# Tuning a nanobody against a bacterial DNA methyltransferase domain

The starting design is a nanobody modelled against a largely helical face of a bacterial 6-O-methylguanine DNA methyltransferase DNA binding domain protein. Every structure and binding outcome here is a computed prediction, not a laboratory measurement.

Target sequence: MRMPENFDAEVYAVVAEIPAGRVVSYKQIARLVGMPDHARRVGRALAEAPAGLPCHRVVNSAGRTVPGWTRQRELLEAEGVRFKTNGCADLARCGWMEIR

Starting design: EVQLVESGGGLVQAGGSLRLFCAASGFTRGPKVLAWLRQAPGKRREWVAYIILNGGTYYADSVRDRFTISRDNAKNTVSLQMNSLKPEDTAIYFCAAFQLVADSSGNTLRLKRHWGQGTQVTVSS

Predicted complex (target, then binder):
Amino acid sequence: MRMPENFDAEVYAVVAEIPAGRVVSYKQIARLVGMPDHARRVGRALAEAPAGLPCHRVVNSAGRTVPGWTRQRELLEAEGVRFKTNGCADLARCGWMEIR
Amino acid sequence: EVQLVESGGGLVQAGGSLRLFCAASGFTRGPKVLAWLRQAPGKRREWVAYIILNGGTYYADSVRDRFTISRDNAKNTVSLQMNSLKPEDTAIYFCAAFQLVADSSGNTLRLKRHWGQGTQVTVSS
């Protein structure tokens, strides 16, 4: 397995801390690691993330889950995350607001 | 106060083995990610390995299959077993932990990076 860059390990450290019932956006993670313009790179890091990290708690800035990952919503709902009628997680209610 | 203290460095012949240890103290909540990094003279600090609580282990390509990171939660330590050492493994090795902490207002989280002082590993040819 390839050693991730310093950036990727920091992304994983942030994701590991997200509480159950809360969601964080790729953009928020990029800001937290000090690379605010690197939200796409966060997405690439999570695509390579270890098993057991709560990557399902990461959504885009609109609250949209990963296309084609239908289990993501199921995992989030089991943790108490609410979804709007448009299919996005309710960031106003379930966002990890200490980050915003 | 959080402290990370490395030990186990030294001089070793190429092909030899060494085991590094990192003792972590002062965390009110244990960090989920612990890592080893290294810095050779004149070079940037680079990732060597990291371990994620209830997750996996990860290694730089240059050390894969030679180094093993492990974690002992009972002793609150992380270690790095280094086998088949090469002169290019010569570096100061740092233990690191990454943790989200609240800022002084309590309203904003930030990524806090904790580093040890480092331990020298020298591999002679």
């Amino acid at each position: 397995m390839r050693m991730p860059e310093n950036f990727d390990a920091e992304v994983y450290a942030v994701v590991a801390e997200i509480p159950a019932g809360r969601v964080v956006s790729y953009k928020q993670i990029a800001r937290l690691v000090g690379m605010p313009d690197h939200a796409r790179r966060v997405g690439r890091a999570l695509a390579e993330a270890p098993a057991g990290l709560p990557c399902h708690r990461v959504v885009n800035s609109a609250g949209r889950t990963v296309p084609g990952w239908t289990r993501q919503r199921e995992l989030l709902e089991a943790e108490g995350v609410r979804f709007k009628t448009n299919g996005c997680a309710d960031l106003a209610r379930c966002g990890w607001m200490e980050i915003r | 106060e959080v402290q990370l203290v490395e030990s186990g460095g030294g001089l070793v012949q190429a092909g030899g083995s060494l085991r590094l240890f990192c003792a972590a103290s002062g965390f009110t909540r244990g960090p989920k990610v612990l890592a080893w990094l290294r810095q050779a003279p004149g070079k940037r600090r680079e990732w060597v390995a990291y371990i994620i609580l209830n997750g996996g282990t990860y290694y730089a390509d240059s050390v894969r299959d030679r180094f093993t990171i492990s974690r002992d939660n009972a002793k609150n330590t992380v270690s790095l077993q280094m086998n088949s050492l090469k002169p290019e493994d010569t570096a100061i090795y740092f233990c690191a932990a990454f943790q989200l902490v609240a800022d002084s207002s309590g309203n904003t989280l930030r990524l806090k990076r904790h580093w040890g002082q480092g331990t020298q590993v020298t591999v002679s040819s």

Residues are numbered sequentially along each chain, not by an antibody scheme. The binder's CDR1 meets target A13, A16 and E17. Its framework W47 lies against target E5, N6 and A9, while CDR2 covers target A9, Y12, P50 and L53. CDR3 stretches from target E10, which forms a salt bridge with binder R113, to the target loop carrying W96, E98 and I99.

## Trial 1: K32P

What happens when K32 in the binder's CDR1 becomes proline?

Computed binding stays about level, and the change is not kept. The lysine touches target A16 and E17 and hydrogen-bonds to the A16 backbone. Proline retains only the E17 contact, but the backbone of binder L100 gains a hydrogen bond to target E17, which may offset the loss.

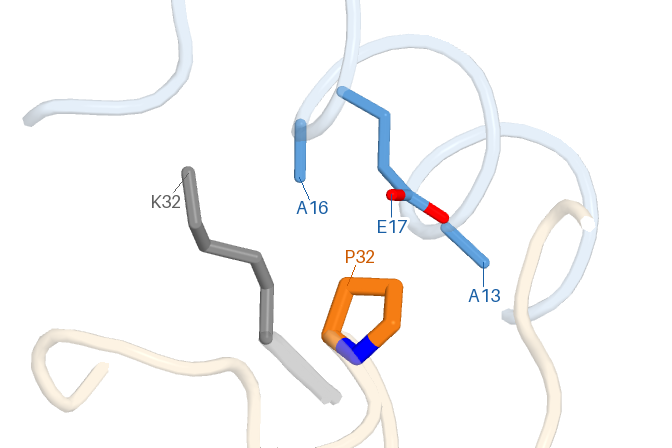
K32P beside target A13, A16 and E17, with the old side chain gray, the new one orange and target residues blue. These views use one predicted model apiece and draw its polar contacts as dashes; only those that persist from model to model count as bonds in the text.

## Trial 2: T108I

How does the starting design respond to T108I in CDR3?

It is predicted to bind better, and this becomes the best design so far. Threonine only grazes target E98. Isoleucine nestles against target L32, W96, E98 and I99 and forms a backbone hydrogen bond with E98, taking over contacts from binder L109. Binder L111 also gains a backbone hydrogen bond with target L32. A larger nonpolar side chain probably suits this mostly hydrophobic patch.

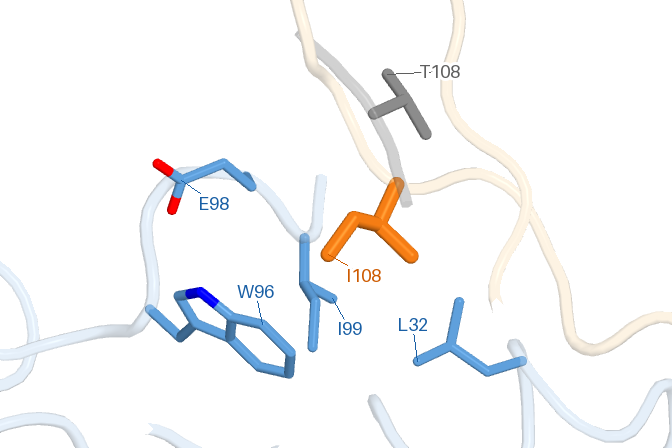
T108I with target L32, W96, E98 and I99.

## Trial 3: K32P

With I108 in the binder, what does K32P in CDR1 do?

Computed binding goes up, and the proline is carried forward. The lysine's contacts with target A16 and E17 disappear, and proline makes no lasting ones. However, binder V33 reaches target E17, and binder W47 reaches target Y12 and P50. The benefit seems indirect and, given trial 1, dependent on the surrounding sequence.

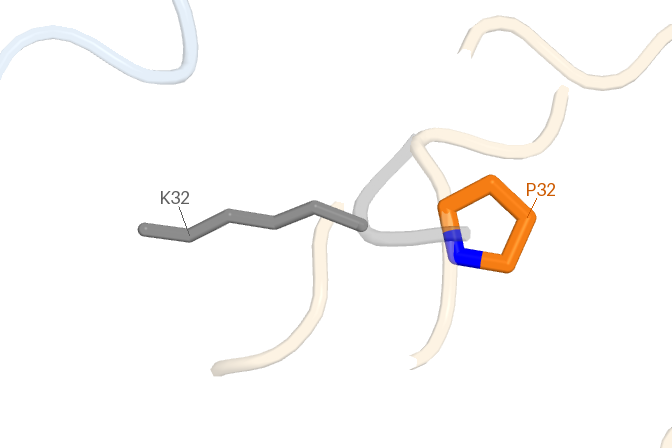
K32P with the old binder laid onto the new pose and no target residue close enough to draw.

## Trial 4: Y50K

What follows from Y50K in the binder's CDR2?

The design comes out far behind in the prediction, so tyrosine stays. The tyrosine rests on target A9, Y12 and A13 and hydrogen-bonds to the A9 backbone. Lysine loses that bond and the A13 contact, while binder L111 loses its hold on target V14 and L32. Placing a charge against this uncharged helix surface is probably costly.

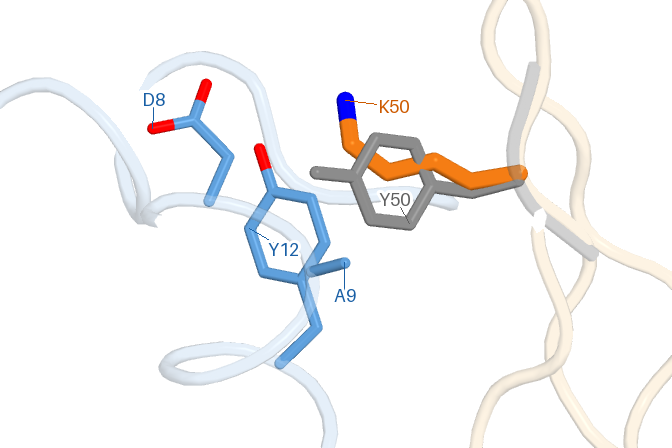
Y50K near target D8, A9 and Y12, with the old binder laid onto the new pose.

## Trial 5: L100V, I108H and R110K

How do the CDR3 changes L100V, I108H and R110K fare together?

Computed binding drops sharply, and none is kept. Valine retains target E17 and W96 and adds V14, while lysine, like arginine, just brushes target L32. Histidine gives up target L32, W96 and I99 and hydrogen-bonds to target R100, and the binder shifts. Leaving the hydrophobic patch is a plausible cause, though the three effects cannot be separated.

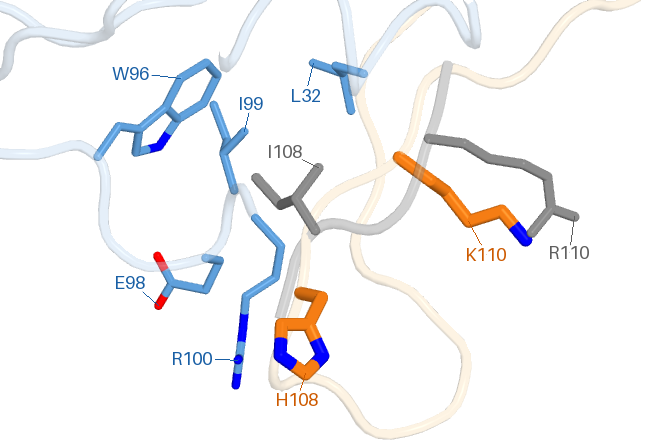
I108H and R110K with target L32, W96, E98, I99 and R100.

## Trial 6: I52L

What does I52L in the binder's CDR2 do?

The prediction is essentially unchanged, and isoleucine stays. It only skims target A16, and leucine likewise skims target A16 and E17. Moving the side chain's branch seems to matter little where contact is so light, even though binder Q39 gains a hydrogen bond to target E5.

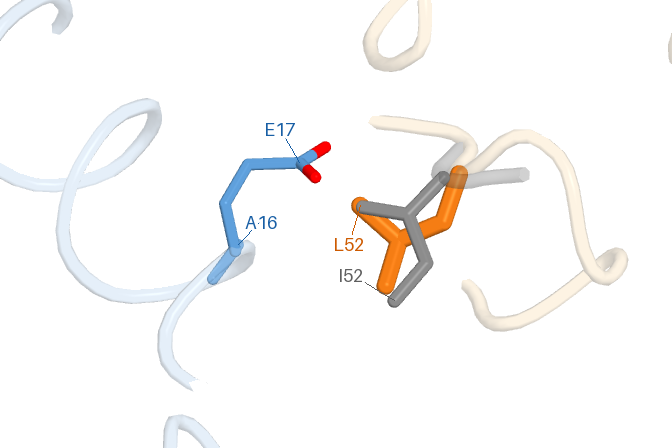
I52L beside target A16 and E17.

## Trial 7: R110G

What happens when R110 in the binder's CDR3 becomes glycine?

The design is predicted to bind much worse and is set aside. Both residues hardly reach target L32, so their direct contacts do not explain this. The binder shifts, and its W47 leaves target Y12 and P50. Glycine may make CDR3 too flexible to hold its shape.

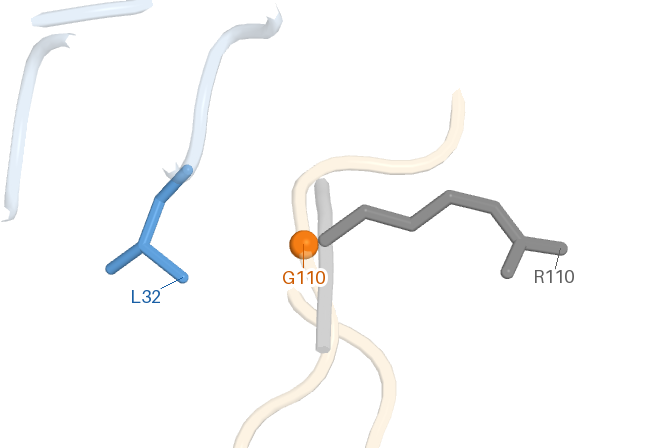
R110G beside target L32.

## Trial 8: Y58F, L100G and I108L

What comes of combining Y58F in CDR2 with L100G and I108L in CDR3?

Computed binding goes down steeply, and all three are dropped. In a shifted pose, phenylalanine keeps target P50 but trades G52 and L53 for Y12 and A49. Glycine loses target W96 and scarcely reaches E17. The new leucine still meets target L32 and W96 but lacks the backbone bond to E98. Any of these losses could contribute.

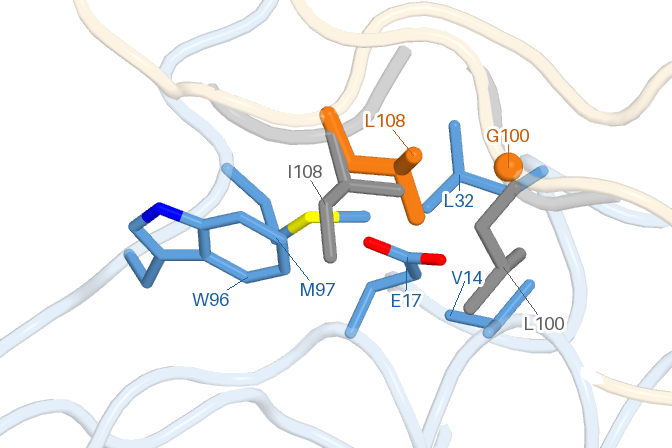
I108L and L100G with target V14, E17, L32, W96 and M97, the old binder laid onto the new pose.

## Trial 9: V33K

How does V33K in the binder's CDR1 affect the design?

It falls far behind in the prediction, and valine stays. Lysine keeps valine's contact with target E17 and adds a salt bridge there, but binder Y50 loses target A9 and Y12, including its hydrogen bond. The new charge pair apparently cannot repay the disruption nearby.

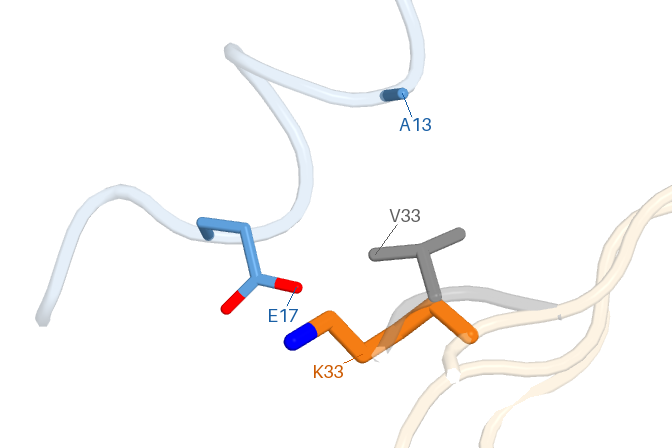
Binder change V33K with target A13 and E17.

## Trial 10: I52V

What if I52 in the binder's CDR2 is shortened to valine?

Computed binding holds about steady, and the change is not adopted. A glancing contact with target A16 becomes glancing contacts with A16 and E17. As in trial 6, the exact shape of a modest aliphatic side chain seems unimportant here.

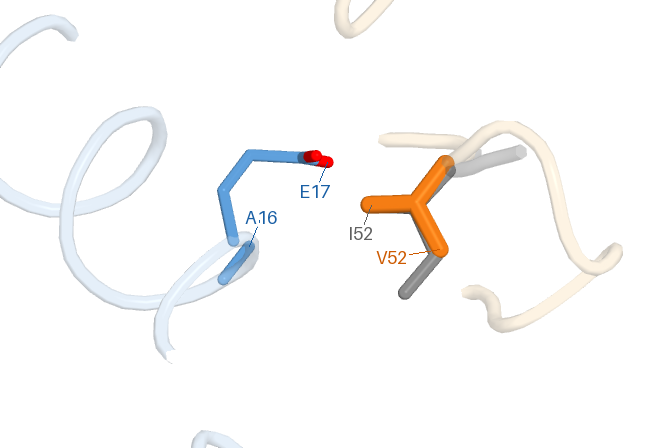
I52V beside target A16 and E17.

## Trial 11: I108N

What is the effect of I108N in the binder's CDR3?

The design is predicted to bind worse, so isoleucine remains. Asparagine loses target L32, W96 and I99 and the backbone bond to E98, merely brushing target E98 and R100 as the binder shifts. This single change supports the inference that the patch favors a nonpolar partner.

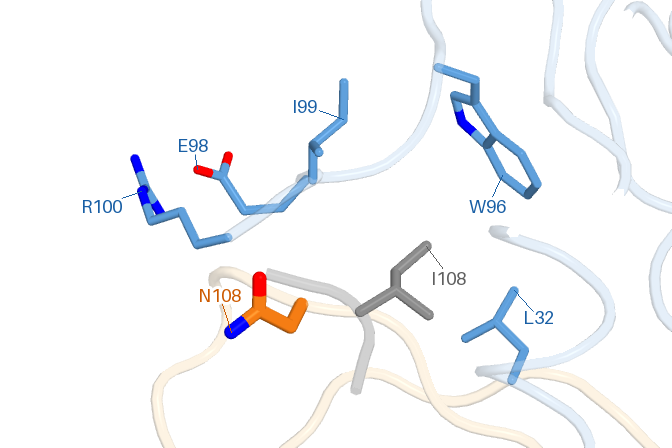
I108N with target L32, W96, E98, I99 and R100.

## Trial 12: V33Y

How does the binder fare with V33Y in CDR1?

Computed binding goes down by a wide margin, and the change is discarded. Tyrosine touches target A13 in place of E17. Binder Y50 loses target A13 and its hydrogen bond to A9, and binder W47 loses target P50. Together with V33K, this suggests that large side chains here crowd their neighbors off the target.

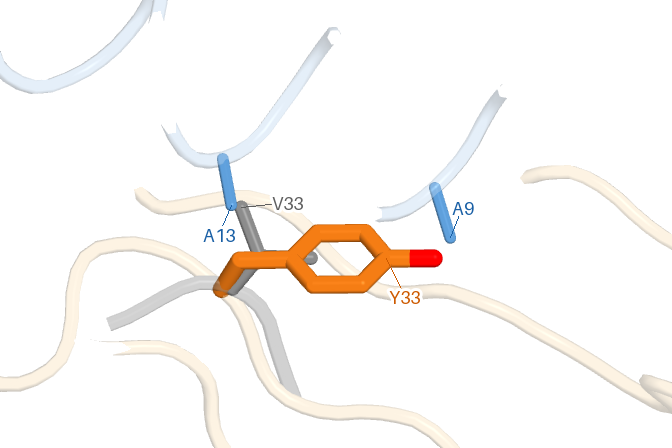
Binder change V33Y near target A9 and A13, with the old binder laid onto the new pose.

## Trial 13: I108R, L111M and R113I

What do I108R, L111M and R113I do together in CDR3?

The design comes out behind in the prediction and is not kept. The new arginine leaves the hydrophobic patch and sits near target R31, another positive charge. Methionine preserves leucine's contacts and adds target A13. The new isoleucine loses the salt bridge to target E10 and the hydrogen bond to the target V33 backbone. I108R and R113I look the likelier causes, but neither is tested alone.

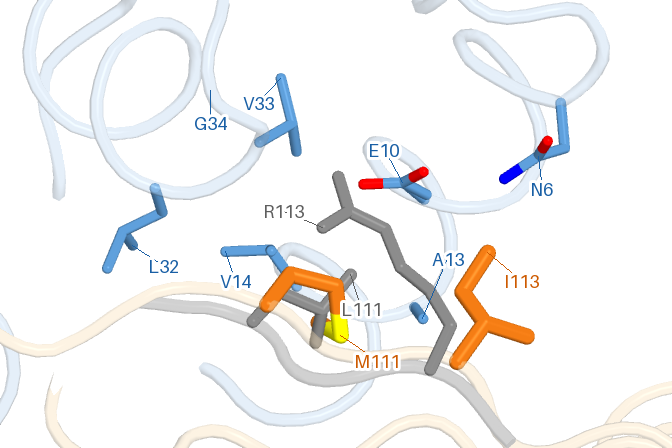
L111M and R113I with target N6, E10, A13, V14, L32, V33 and G34.

## Trial 14: Y58I

Where does Y58I in the binder's CDR2 leave the design?

Computed binding goes down, and tyrosine is retained. It spans target P50, G52 and L53, whereas isoleucine meets only P50 and L53. New CDR2 contacts with target A16 and E17 do not make up the difference. Isoleucine, which branches close to the backbone, may fit this target loop less well.

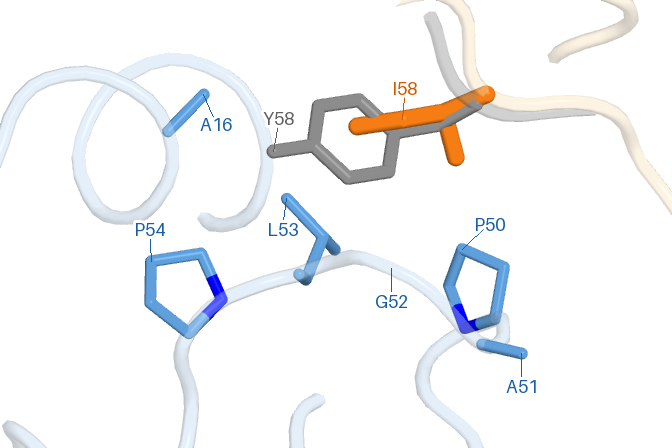
Y58I with target A16 and the target loop from P50 to P54.

## Trial 15: N107Y, L111E and R113K

What results from N107Y, L111E and R113K in CDR3?

The design is predicted to bind far worse and is dropped. Beforehand, binder N107 touches target R100, binder L111 lies against target E10 and V14, and binder R113 pairs with E10. The changed binder cannot be placed reliably, so its contacts are unknown. Repulsion between the new glutamate and target E10 is possible, but remains a guess.

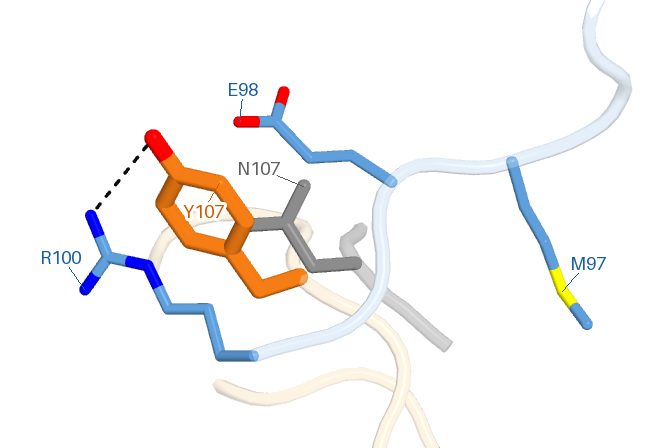
N107Y with target M97, E98 and R100.

## Trial 16: Y50M, I52F and Y58L

What results from Y50M, I52F and Y58L in CDR2?

The design comes out ahead in the prediction and becomes the best design so far. Methionine keeps target A9, Y12 and A13 without tyrosine's hydrogen bond. Phenylalanine settles against target A16 and L53, where isoleucine only skims A16. Leucine keeps target P50 and L53 and exchanges G52 for Y12. Binder W47 and F98 both gain target A9. The three may form a closer-fitting nonpolar surface, though none can be credited individually.

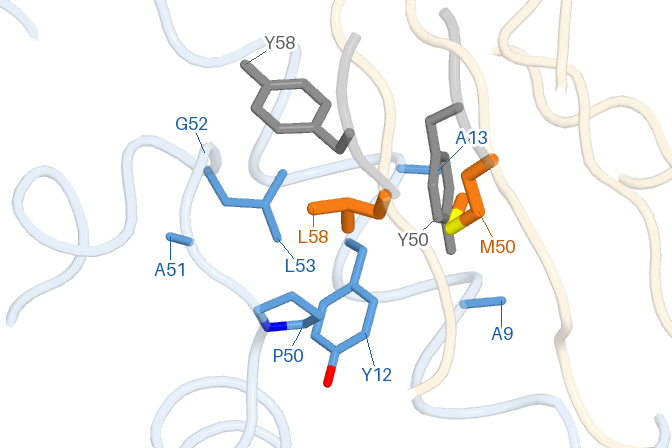
Y58L and Y50M with target A9, Y12, A13 and the target loop from P50 to L53.

## Trial 17: F98L

How does this design respond to F98L in CDR3?

Computed binding falls a long way, so phenylalanine stays. Its ring covers target A9, E10 and A13, while leucine reaches only A13. The binder shifts, and its W47 and M50 both lose target Y12. The broad ring probably helps seat the binder on the helix.

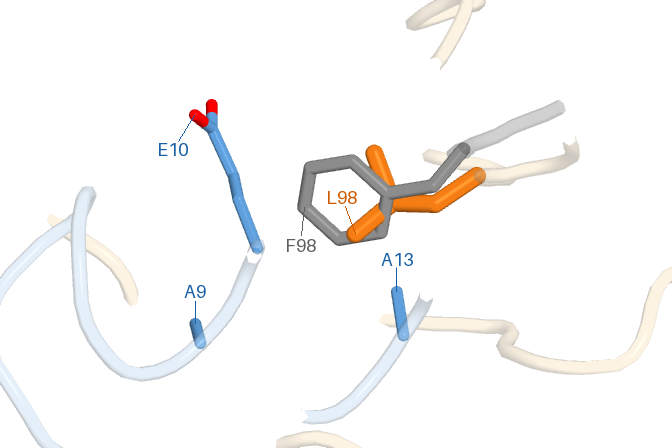
F98L with target A9, E10 and A13.

## Trial 18: R110K

What does R110K in the binder's CDR3 do on its own?

The prediction is roughly a tie, and arginine is kept. Either side chain makes only faint contact with target L32. Unlike glycine, lysine preserves a long, positive side chain, which may be enough to support the loop. This also suggests that R110K is not the main problem in trial 5.

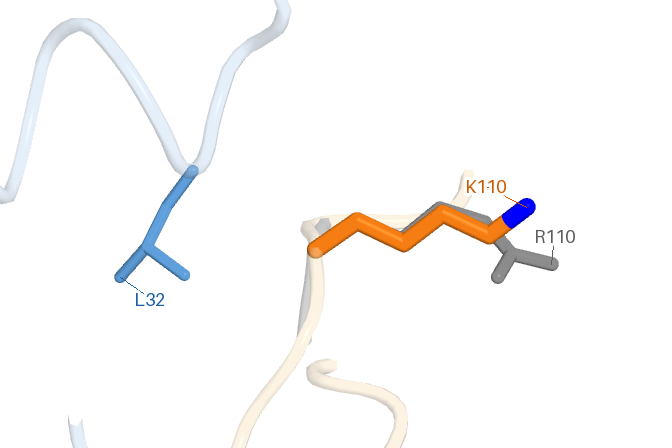
R110K beside target L32.

## Trial 19: M50Y, A102R and I108H

What happens when M50Y in CDR2 joins A102R and I108H in CDR3?

The design is predicted to bind worse, and none of the changes is kept. Tyrosine holds target A9 and Y12 but loses A13. Arginine grazes target E98, where alanine has no stable contact. Histidine abandons target W96, E98 and I99 for R100, and the binder shifts. The resemblance to trials 5 and 11 points toward I108H without isolating it.

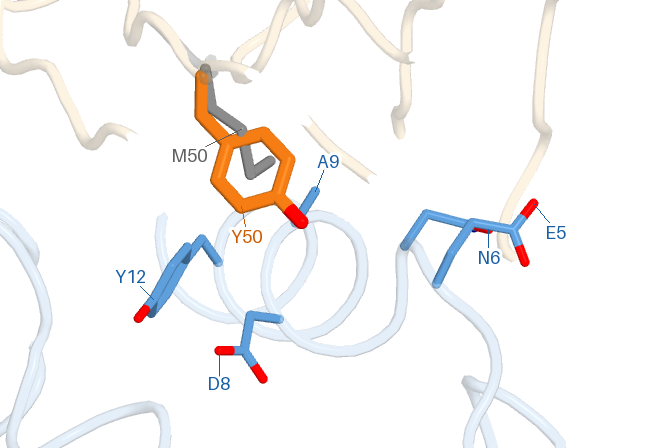
M50Y near target E5, N6, D8, A9 and Y12, with the old binder laid onto the new pose.

## The best design overall

The design from trial 16 is the best overall. It carries K32P, Y50M, I52F, Y58L and T108I, has a confidently modelled interface, and is predicted to bind far better than the starting design.

Final sequence: EVQLVESGGGLVQAGGSLRLFCAASGFTRGPPVLAWLRQAPGKRREWVAMIFLNGGTLYADSVRDRFTISRDNAKNTVSLQMNSLKPEDTAIYFCAAFQLVADSSGNILRLKRHWGQGTQVTVSS

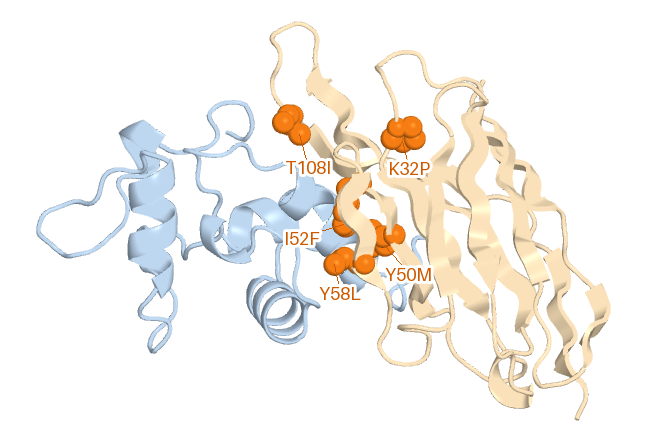
The final complex, with the target pale blue, the binder pale orange and side chains that differ from the start as orange spheres.

## What this target wants from a binder

The predictions favor nonpolar cover over target A9, Y12, A13 and A16 and the neighboring P50 and L53. Binder W47, M50, F52, L58 and F98 supply it, with an aromatic ring preferred at 98 and the three CDR2 changes supported only as a set.

In CDR3, they favor isoleucine at 108, against target W96 and I99 and backbone-bonded to E98. The best design also keeps binder L100 on target E17 and W96, binder L111 on target V14, and binder R113 salt-bridged to target E10, although these three are changed only in combinations. Positions with little direct contact matter too: the predictions prefer proline at binder position 32 once I108 is present, and arginine or lysine at 110.

They disfavor lysine or tyrosine in place of the small binder V33, lysine at binder position 50, isoleucine at 58, polar side chains at 108 and glycine at 110. In these models, a new salt bridge or hydrogen bond does not rescue a design that loses its nonpolar fit.